# Engineering an antibody Fv against HpaR

The target is HpaR, the homoprotocatechuate degradation operon regulator from Alphaproteobacteria.

Target sequence: MALLRAREVIMTHFRPMLARHDITEQQWRVLRVLAESGPLEATELANRASILPPSLTRIIKTMEERRFISRNKVKGDGRRARLAIRSAGLALIEDLSPERTAIYEAIEHRYGAEQQERLLDLLESLIQTESSTDQS

Starting Fv, with heavy (H:) and light (L:) chains each numbered sequentially: VH: QVQLQQSGSEMARPGASVKLPCKASGDSSTNYFMHWVKQRHGHGPEWIGNIYVSPAYTNYAEKFKNKVTLTVDRSSRTVYMHLSRLTSEDSAVYYCTRSAYEINFDYWGQGTSLTVSS VL: DILMTQTPLSLPVSLGDQASISCRSSQNDDYDNGNNFLEWYLQRPGQSPKLLIYKVSNRYSGVPDRFSGSGSGTDFTLKISRVEAEDLGIYYCFQDFNDIYTFGGGTKLEIK

Folding the sequences together gives this model.
């Protein structure tokens, strides 16, 4: 319950930014994952973006229509397709960058840089511990 | 109300370089791509490349990668297309055109006529 | 590299005729998205091109409804139901295929 509440409190700062650019949280996560990792198959994208596969199918369709991402066929393997970020998707990430940075800086100022660093370390530790358990 | 202002005519000698301006006015937006299009007399247009104004990302058609460089001066709201090692094949009208994400090329400059001759 | 092939190269008409212009993309990617970013432009002598149709079939603001676009896959058509004098000029198709931007060679619509 605490994790869900903390997430919601933090996300209230970002939602106005996303709404002004007419994108959702999930669309933004897809863009960030593809920009960082390069082309991915849908299963891996769903995993890295923490999006359920049925939801991702709809999100991909919308983002392709808006020219943010494309679907590319892998040469020599007709069954594999990779999702990749397009120029418009990269431009949107850069448009958001100043606002995102300002929001993070304000949160850091209010919460305290040292406290924030400790929290991030604890969250990363939790993620590493429970990710290993999920594979068993 | 968006206007794209280009120079009317440019002359150059073979082997020289030229810098073609495209100045945007009519709104304060920085969220757009500026595209460049070459059209030789009696031929169809060719897409050269684009630049996202802030921050500057560039993409070029393969044919033009070693010929063209796009830059932007944000203070003057002007995009420049730099053409190098000019030949007579570079004689053409060069258009700038602006796009958002969904509709390409709804605002065009009048074009700059470049003549390369000795 | 993508090639956009237009036919015919020249289309002589009488005013009031129906006109039909074809465009074919050399793209061979058979991927499963129905999104075709195909556009039609009209260029009159001494002018910049003007956008008529975007996303295959959508008329741009202010374009008369006598213009219609259709097609799918690699084959696209522009139709003009009743040609008027203002419609004369050169028509270009244009495709954005995964950040590859290509114009067709053009079709001149002219009076017989």
């Amino acid at each position: 319950m605490a994790l869900l509440r903390a997430r919601e409190v933090i996300m209230t700062h970002f939602r106005p930014m996303l709404a002004r650019h007419d994108i959702t949280e999930q669309q933004w996560r897809v863009l960030r994952v593809l920009a960082e990792s390069g082309p991915l198959e849908a299963t891996e994208l769903a995993n890295r973006a923490s999006i359920l596969p049925p939801s991702l199918t709809r999100i991909i369709k919308t983002m392709e229509e808006r020219r943010f991402i494309s679907r590319n066929k892998v040469k020599g393997d007709g069954r594999r397709a990779r999702l990749a970020i397009r120029s418009a998707g990269l431009a949107l990430i850069e448009d958001l960058s100043p606002e995102r940075t300002a929001i993070y800086e304000a949160i850091e100022h209010r919460y305290g840089a040292e406290q924030q660093e400790r929290l991030l370390d604890l969250l990363e530790s939790l993620i590493q511990t429970e990710s290993s358990t999920d594979q068993s | 109300q968006v206007q794209l202002q280009q120079s009317g005519s440019e002359m150059a000698r073979p082997g020289a370089s030229v810098k073609l301006p495209c100045k945007a006015s009519g709104d304060s937006s920085t969220n757009y791509f500026m595209h460049w299009v070459k059209q030789r007399h009696g031929h169809g247009p060719e897409w050269i490349g684009n630049i996202y104004v802030s921050p500057a990302y560039t993409n070029y058609a393969e044919k033009f990668k070693n010929k063209v460089t796009l830059t932007v001066d944000r203070s003057s709201r002007t995009v420049y297309m730099h053409l190098s090692r000019l030949t007579s094949e570079d004689s053409a009208v060069y258009y700038c055109t602006r796009s958002a994400y969904e509709i390409n090329f709804d605002y065009w400059g009048q074009g700059t006529s470049l003549t390369v001759s000795s | 590299d993508i090639l956009m092939t237009q036919t015919p190269l020249s289309l002589p008409v009488s005013l009031g005729d129906q006109a039909s212009i074809s465009c074919r993309s050399s793209q061979n990617d058979d991927y499963d998205n129905g999104n075709n970013f195909l556009e039609w432009y009209l260029q009159r002598p001494g002018q910049s091109p003007k956008l008529l149709i975007y996303k295959v079939s959508n008329r741009y603001s202010g374009v008369p409804d006598r213009f219609s676009g259709s097609g799918s896959g690699t084959d696209f058509t522009l139709k003009i139901s009743r040609v008027e004098a203002e419609d004369l000029g050169i028509y270009y198709c244009f495709q954005d295929f995964n950040d590859i931007y290509t114009f067709g060679g053009g079709t001149k619509l002219e009076i017989k």

None of these binders has been made or assayed; all structures and binding effects are predictions.

## H:Leu101 and L:Leu96

Leucine in place of both H:Tyr101 and L:Asp96 brings a large loss of predicted affinity against the starting design, which remains the reference. Originally, H:Tyr101 packs against target Phe68 and Ala88 and makes a backbone hydrogen bond to target Arg67, while L:Asp96 forms salt bridges with target Arg67 and Arg86. The mutant cannot be placed reliably on the target. Depriving two arginines of a counter-charge is a plausible cause, but the two substitutions cannot be separated here.

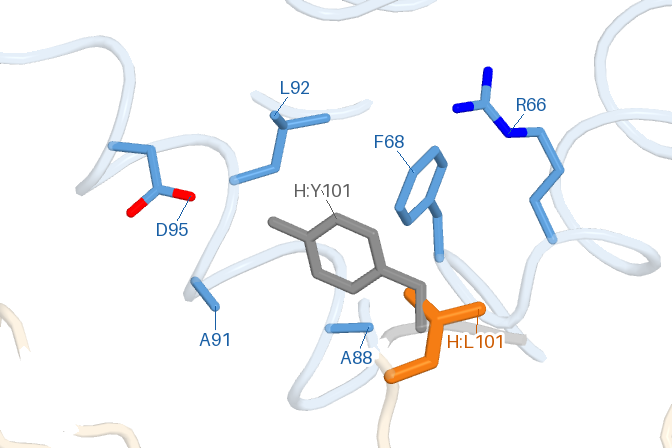
Leucine (orange) in place of H:Tyr101 (gray), laid onto the earlier pose, with target Arg66, Phe68, Ala88, Ala91, Leu92 and Asp95 (blue). Each close-up shows one of several predicted models, with close polar atoms joined by dashes; the text follows the consensus of the predictions, so the two can differ.

## L:Ser34

With serine in place of L:Gly34, predicted binding strength seems level with the reference. Glycine has no consistent target contact, whereas serine hydrogen-bonds to target Glu64. The new bond may merely replace one to water, and glycine stays.

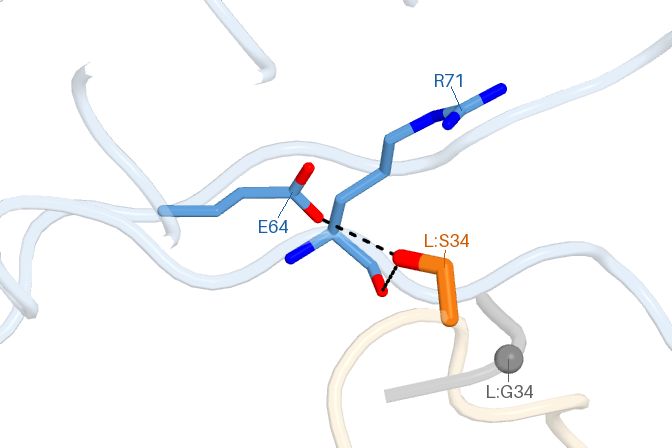
Serine in place of L:Gly34, with target Glu64 and Arg71.

## H:Asn101 and L:Phe101

Should asparagine be put in place of H:Tyr101 and phenylalanine in place of L:Tyr101, recognition is predicted to continue essentially unaltered. H:Asn101 loses the packing against target Phe68 and Ala88 but keeps the backbone bond to target Arg67, suggesting that the ring is dispensable. Either aromatic residue at L:101 only grazes target Arg86, and H:Glu102 comes near the like-charged target Glu65. Neither substitution is kept.

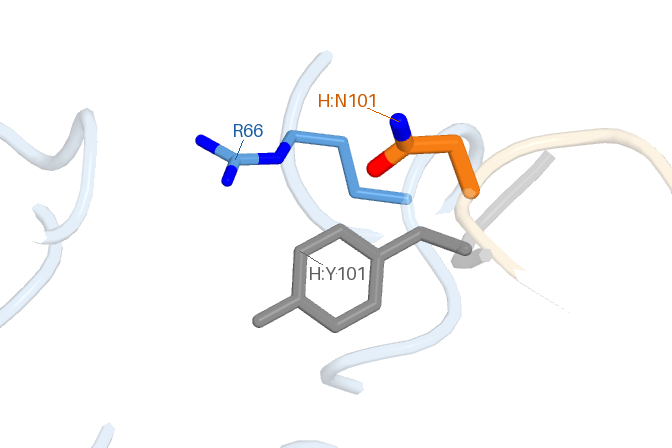
Asparagine in place of H:Tyr101, with target Arg66.

## H:Ile55

With isoleucine in place of H:Pro55, computed affinity is higher, and this mutant becomes the reference. Proline packs only against target Glu94; isoleucine covers Ala91, Glu94 and Asp95 along the target helix. Next door, H:Ser54 gains a hydrogen bond to target Asp95. The branched hydrocarbon probably fits the helix surface better, and removing proline's backbone constraint may help the serine reach its partner.

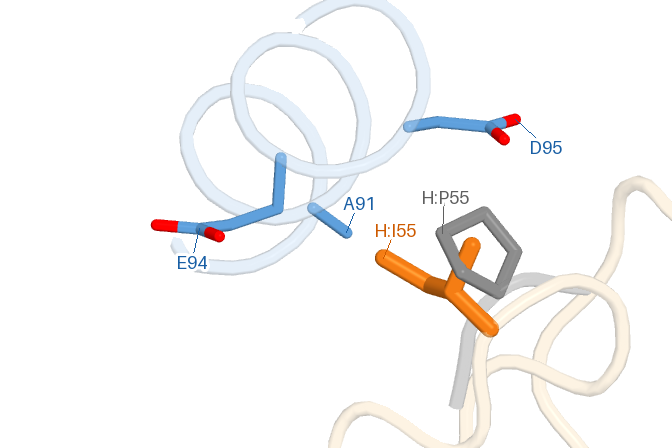
Isoleucine in place of H:Pro55, with target Ala91, Glu94 and Asp95.

## L:Val31

Valine in place of L:Tyr31 gives parity in predicted affinity. Tyrosine rests against target Asn72 and Val74, while the smaller valine reaches only Asn72. New packing of L:Asp30 against target Lys75 and L:Asp32 against target Lys73 may compensate. The reference keeps its tyrosine.

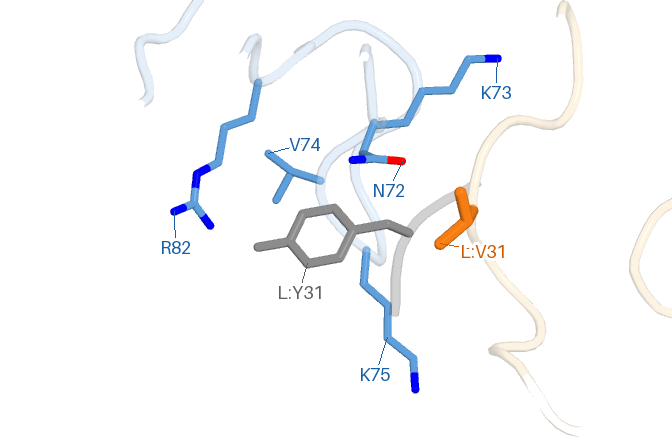
Valine in place of L:Tyr31, with target Asn72, Lys73, Val74 and Lys75.

## H:Phe57 and H:Arg101

With phenylalanine in place of H:Tyr57 and arginine in place of H:Tyr101, modelled binding strength appears to match the reference. The H:57 ring keeps target Ala91 and trades target Glu94 for Ser87. H:Tyr101 only brushes target Glu65 and Arg67 in this reference; arginine makes a backbone hydrogen bond to Arg67 and packs against target Arg66. That also brings two positive charges together, which may offset any benefit. Neither substitution is adopted.

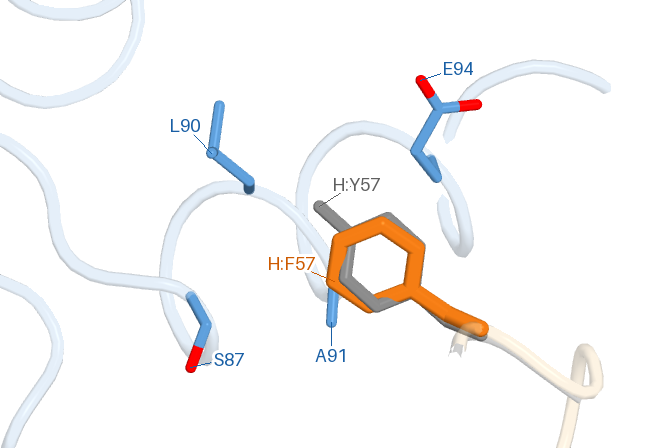
Phenylalanine in place of H:Tyr57, with target Ser87, Leu90, Ala91 and Glu94.

## L:Ser30

If serine stands in place of L:Asp30, recognition is expected to stay much the same. A hydrogen bond between backbones moves from target Lys75 to Lys73, and serine packs against Lys75. Such bonds need no particular side chain, which may explain the tolerance. The reference is unchanged.

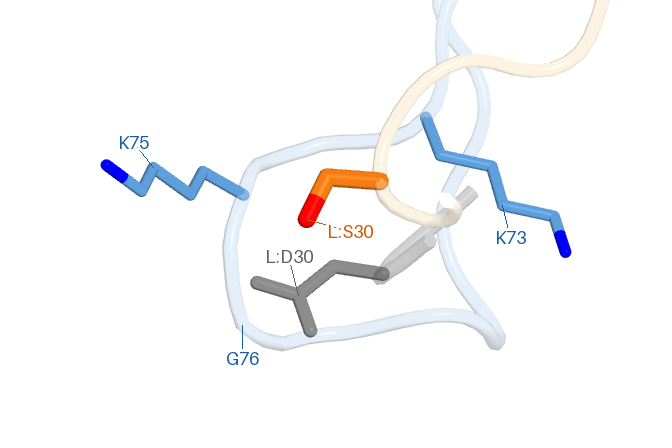
Serine in place of L:Asp30, with target Lys73, Lys75 and Gly76.

## H:Phe101

For phenylalanine in place of H:Tyr101, computed affinity is similar to that of the reference. Glancing contacts with target Glu65 and Arg67 give way to packing against target Arg66, and L:Asp32 settles against target Lys73. The tyrosine hydroxyl appears to matter little, and the substitution is not carried forward.

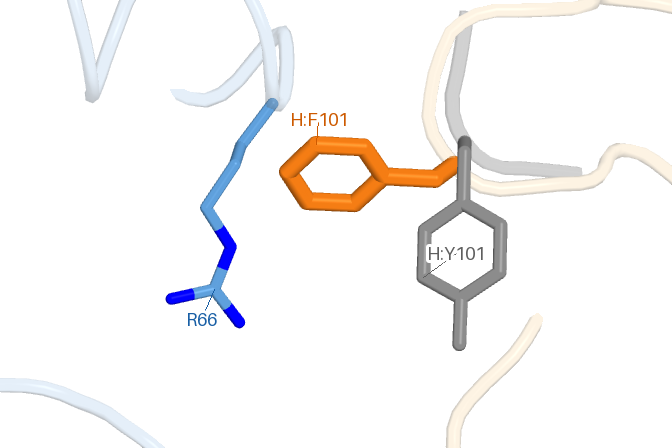
Phenylalanine in place of H:Tyr101, with target Arg66.

## L:Asp31 and L:Asn101

The mutant with aspartate in place of L:Tyr31 and asparagine in place of L:Tyr101 is predicted to bind far less strongly, and is dropped. In the reference, L:Tyr31 lies against target Asn72 and Val74, and L:Tyr101 skims target Arg86 and Ser87. No dependable complex emerges for the mutant, so contacts cannot explain the loss. Since L:Val31 and L:Phe101 are tolerated in other mutants, one or both sites may need some nonpolar bulk.

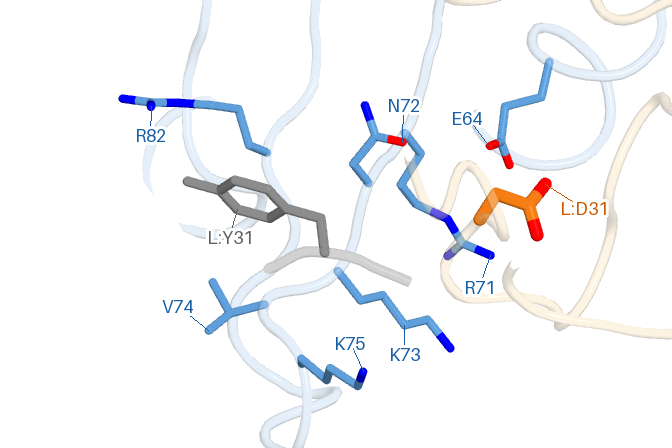
Aspartate in place of L:Tyr31, laid onto the earlier pose, with target residues including Asn72, Lys73 and Val74.

## L:Lys33

Lysine in place of L:Asn33 leads to a loss of predicted affinity. Asparagine lightly touches target Arg71 and Asn72, whereas lysine just reaches target Arg67. The binder shifts, losing the hydrogen bond from H:Asn104 to target Arg67 and the packing of L:Tyr31 against target Asn72. A positive charge near Arg67 may unsettle the surrounding contacts. Asparagine stays.

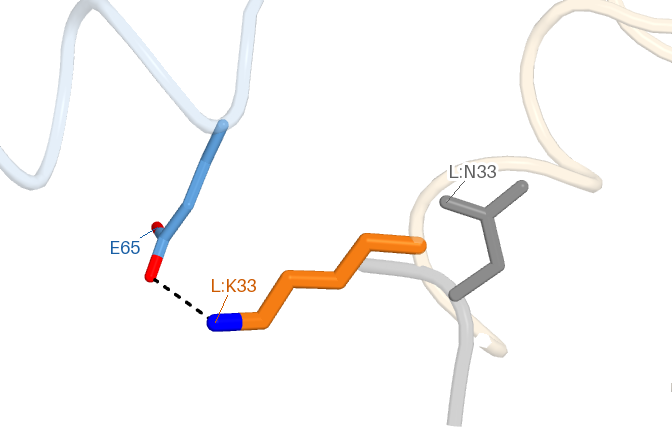
Lysine in place of L:Asn33, with target Glu65.

## H:Phe57 and H:Ser104

Phenylalanine in place of H:Tyr57 and serine in place of H:Asn104 yield a gain in predicted affinity, and both enter the reference. Tyrosine contacts target Ala91 and Glu94; phenylalanine adds target Ser87 and Leu90. Serine retains the hydrogen bond to target Arg67 but gives up asparagine's packing against it.

The less polar ring may suit the helix face, and the smaller serine may leave Arg67 more room. Neither can be credited alone, particularly as H:Phe57 gives no predicted gain when paired with H:Arg101.

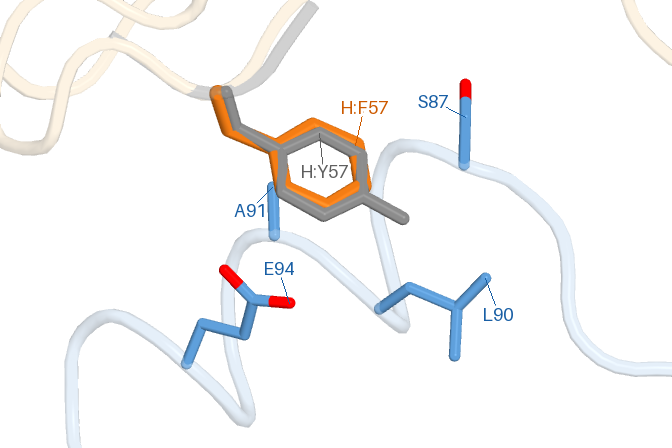
Phenylalanine in place of H:Tyr57, with target Ser87, Leu90, Ala91 and Glu94.

## L:Val31 on the updated reference

With valine in place of L:Tyr31, predicted binding strength seems level with the updated reference. Packing against target Asn72 is replaced by a marginal contact with target Lys73, suggesting that the Asn72 contact contributes little. Valine is not adopted.

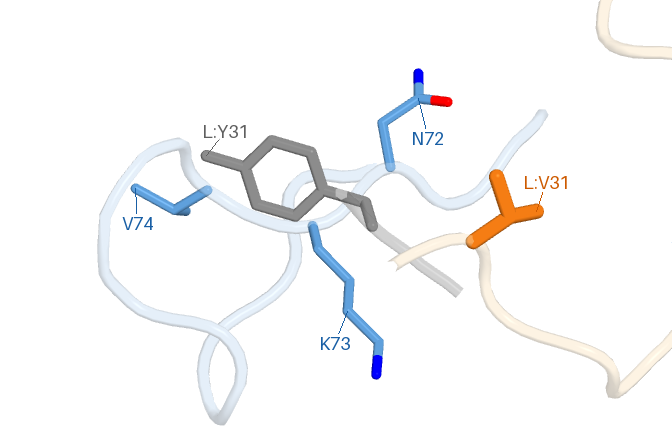
Valine in place of L:Tyr31, with target Asn72, Lys73 and Val74.

## H:Ala99

Should alanine be put in place of H:Ser99, recognition is predicted to remain about the same. Neither residue maintains contact with the target. H:Phe33 gains packing against target Ala91 without evident benefit, and the reference stands.

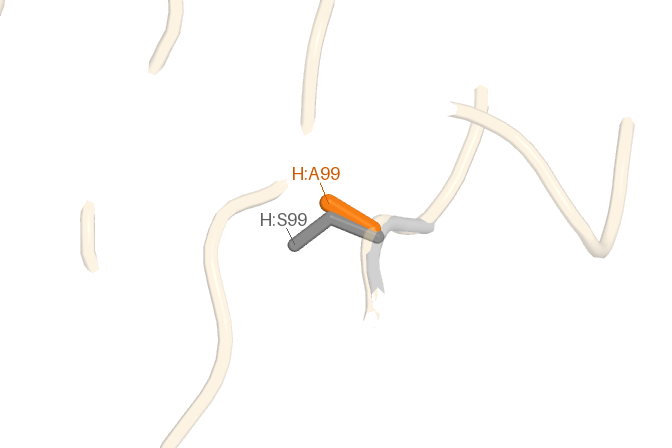
Alanine in place of H:Ser99, with no target residue near enough to be drawn.

## L:Val30 and L:Asp33

With valine in place of L:Asp30 and aspartate in place of L:Asn33, computed affinity is close to that of the reference. Neither original residue consistently engages the target in this reference, nor does the valine. The binder sits differently, with L:Asp33 against target Glu65 despite their like charges. Packing and repulsion may cancel, although the altered pose makes this uncertain. Both substitutions are set aside.

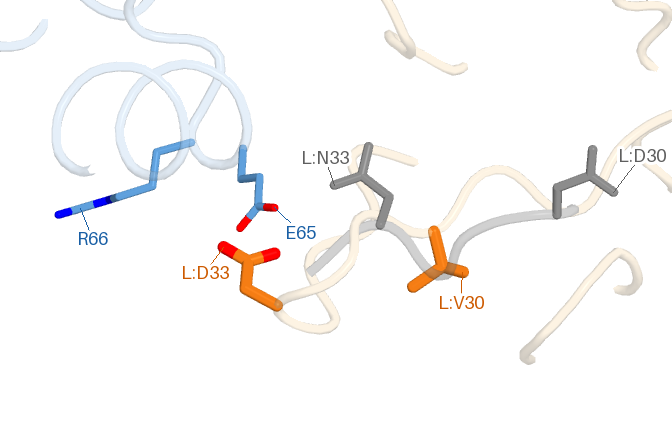
Aspartate in place of L:Asn33 and valine in place of L:Asp30, with target Glu65 and Arg66.

## L:Val31 and L:Ser34

The mutant with valine in place of L:Tyr31 and serine in place of L:Gly34 is expected to bind about as strongly as the reference. Packing at L:31 moves from target Asn72 to Lys73, and serine grazes target Glu64, where glycine has no lasting contact. These exchanges appear peripheral, and neither is kept.

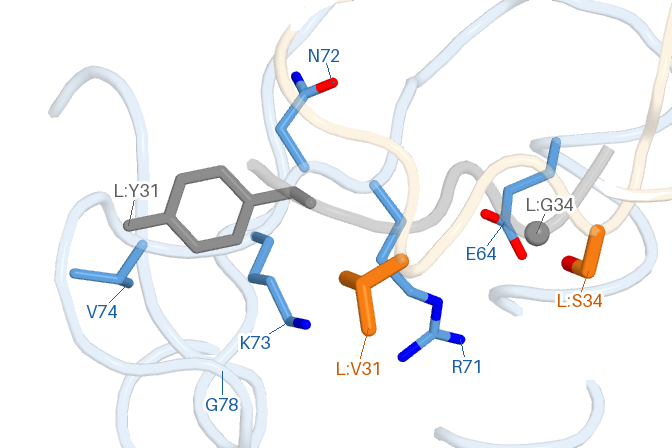
Valine in place of L:Tyr31 and serine in place of L:Gly34, with target residues including Glu64, Asn72 and Lys73.

## The design with H:Ile55, H:Phe57 and H:Ser104

The best design overall is: VH: QVQLQQSGSEMARPGASVKLPCKASGDSSTNYFMHWVKQRHGHGPEWIGNIYVSIAFTNYAEKFKNKVTLTVDRSSRTVYMHLSRLTSEDSAVYYCTRSAYEISFDYWGQGTSLTVSS VL: DILMTQTPLSLPVSLGDQASISCRSSQNDDYDNGNNFLEWYLQRPGQSPKLLIYKVSNRYSGVPDRFSGSGSGTDFTLKISRVEAEDLGIYYCFQDFNDIYTFGGGTKLEIK

It carries isoleucine in place of H:Pro55, phenylalanine in place of H:Tyr57 and serine in place of H:Asn104. Its predicted binding is far better than that of the starting design, and its interface is modelled with moderate confidence.

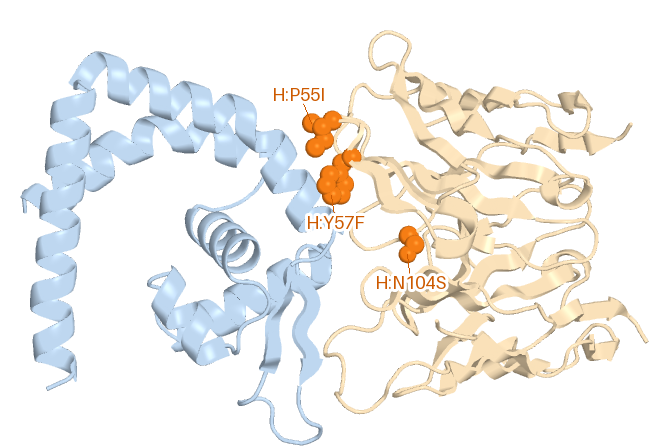
The final complex, with the target pale blue, the binder pale orange and the side chains that differ from the start as orange spheres.

## What HpaR wants from a binder

The predictions favor nonpolar coverage of the target helix from Ser87 to Asp95. Branched H:Ile55 has the clearest support, while aromatic H:Phe57 is favored together with small, polar H:Ser104 at target Arg67. H:Phe33 and H:Tyr52 add aromatic packing on the helix, and H:Ser54 hydrogen-bonds to target Asp95.

The models also place acidic partners around two target arginines: L:Glu39 and L:Asp96 at Arg67, and L:Asp96 and L:Asp99 at Arg86. Target Arg67 is further held by the L:Phe37 ring and the backbones of H:Tyr101 and H:Glu102. This network appears worth preserving, although none of its acids is varied alone.

The H:101 side chain and much of L:30 to L:34 tolerate several substitutions without predicted gain, so an extra contact there is no assurance of tighter binding. The predictions disfavor lysine at L:33, paired leucines at H:101 and L:96, and small polar residues replacing L:Tyr31 and L:Tyr101 together.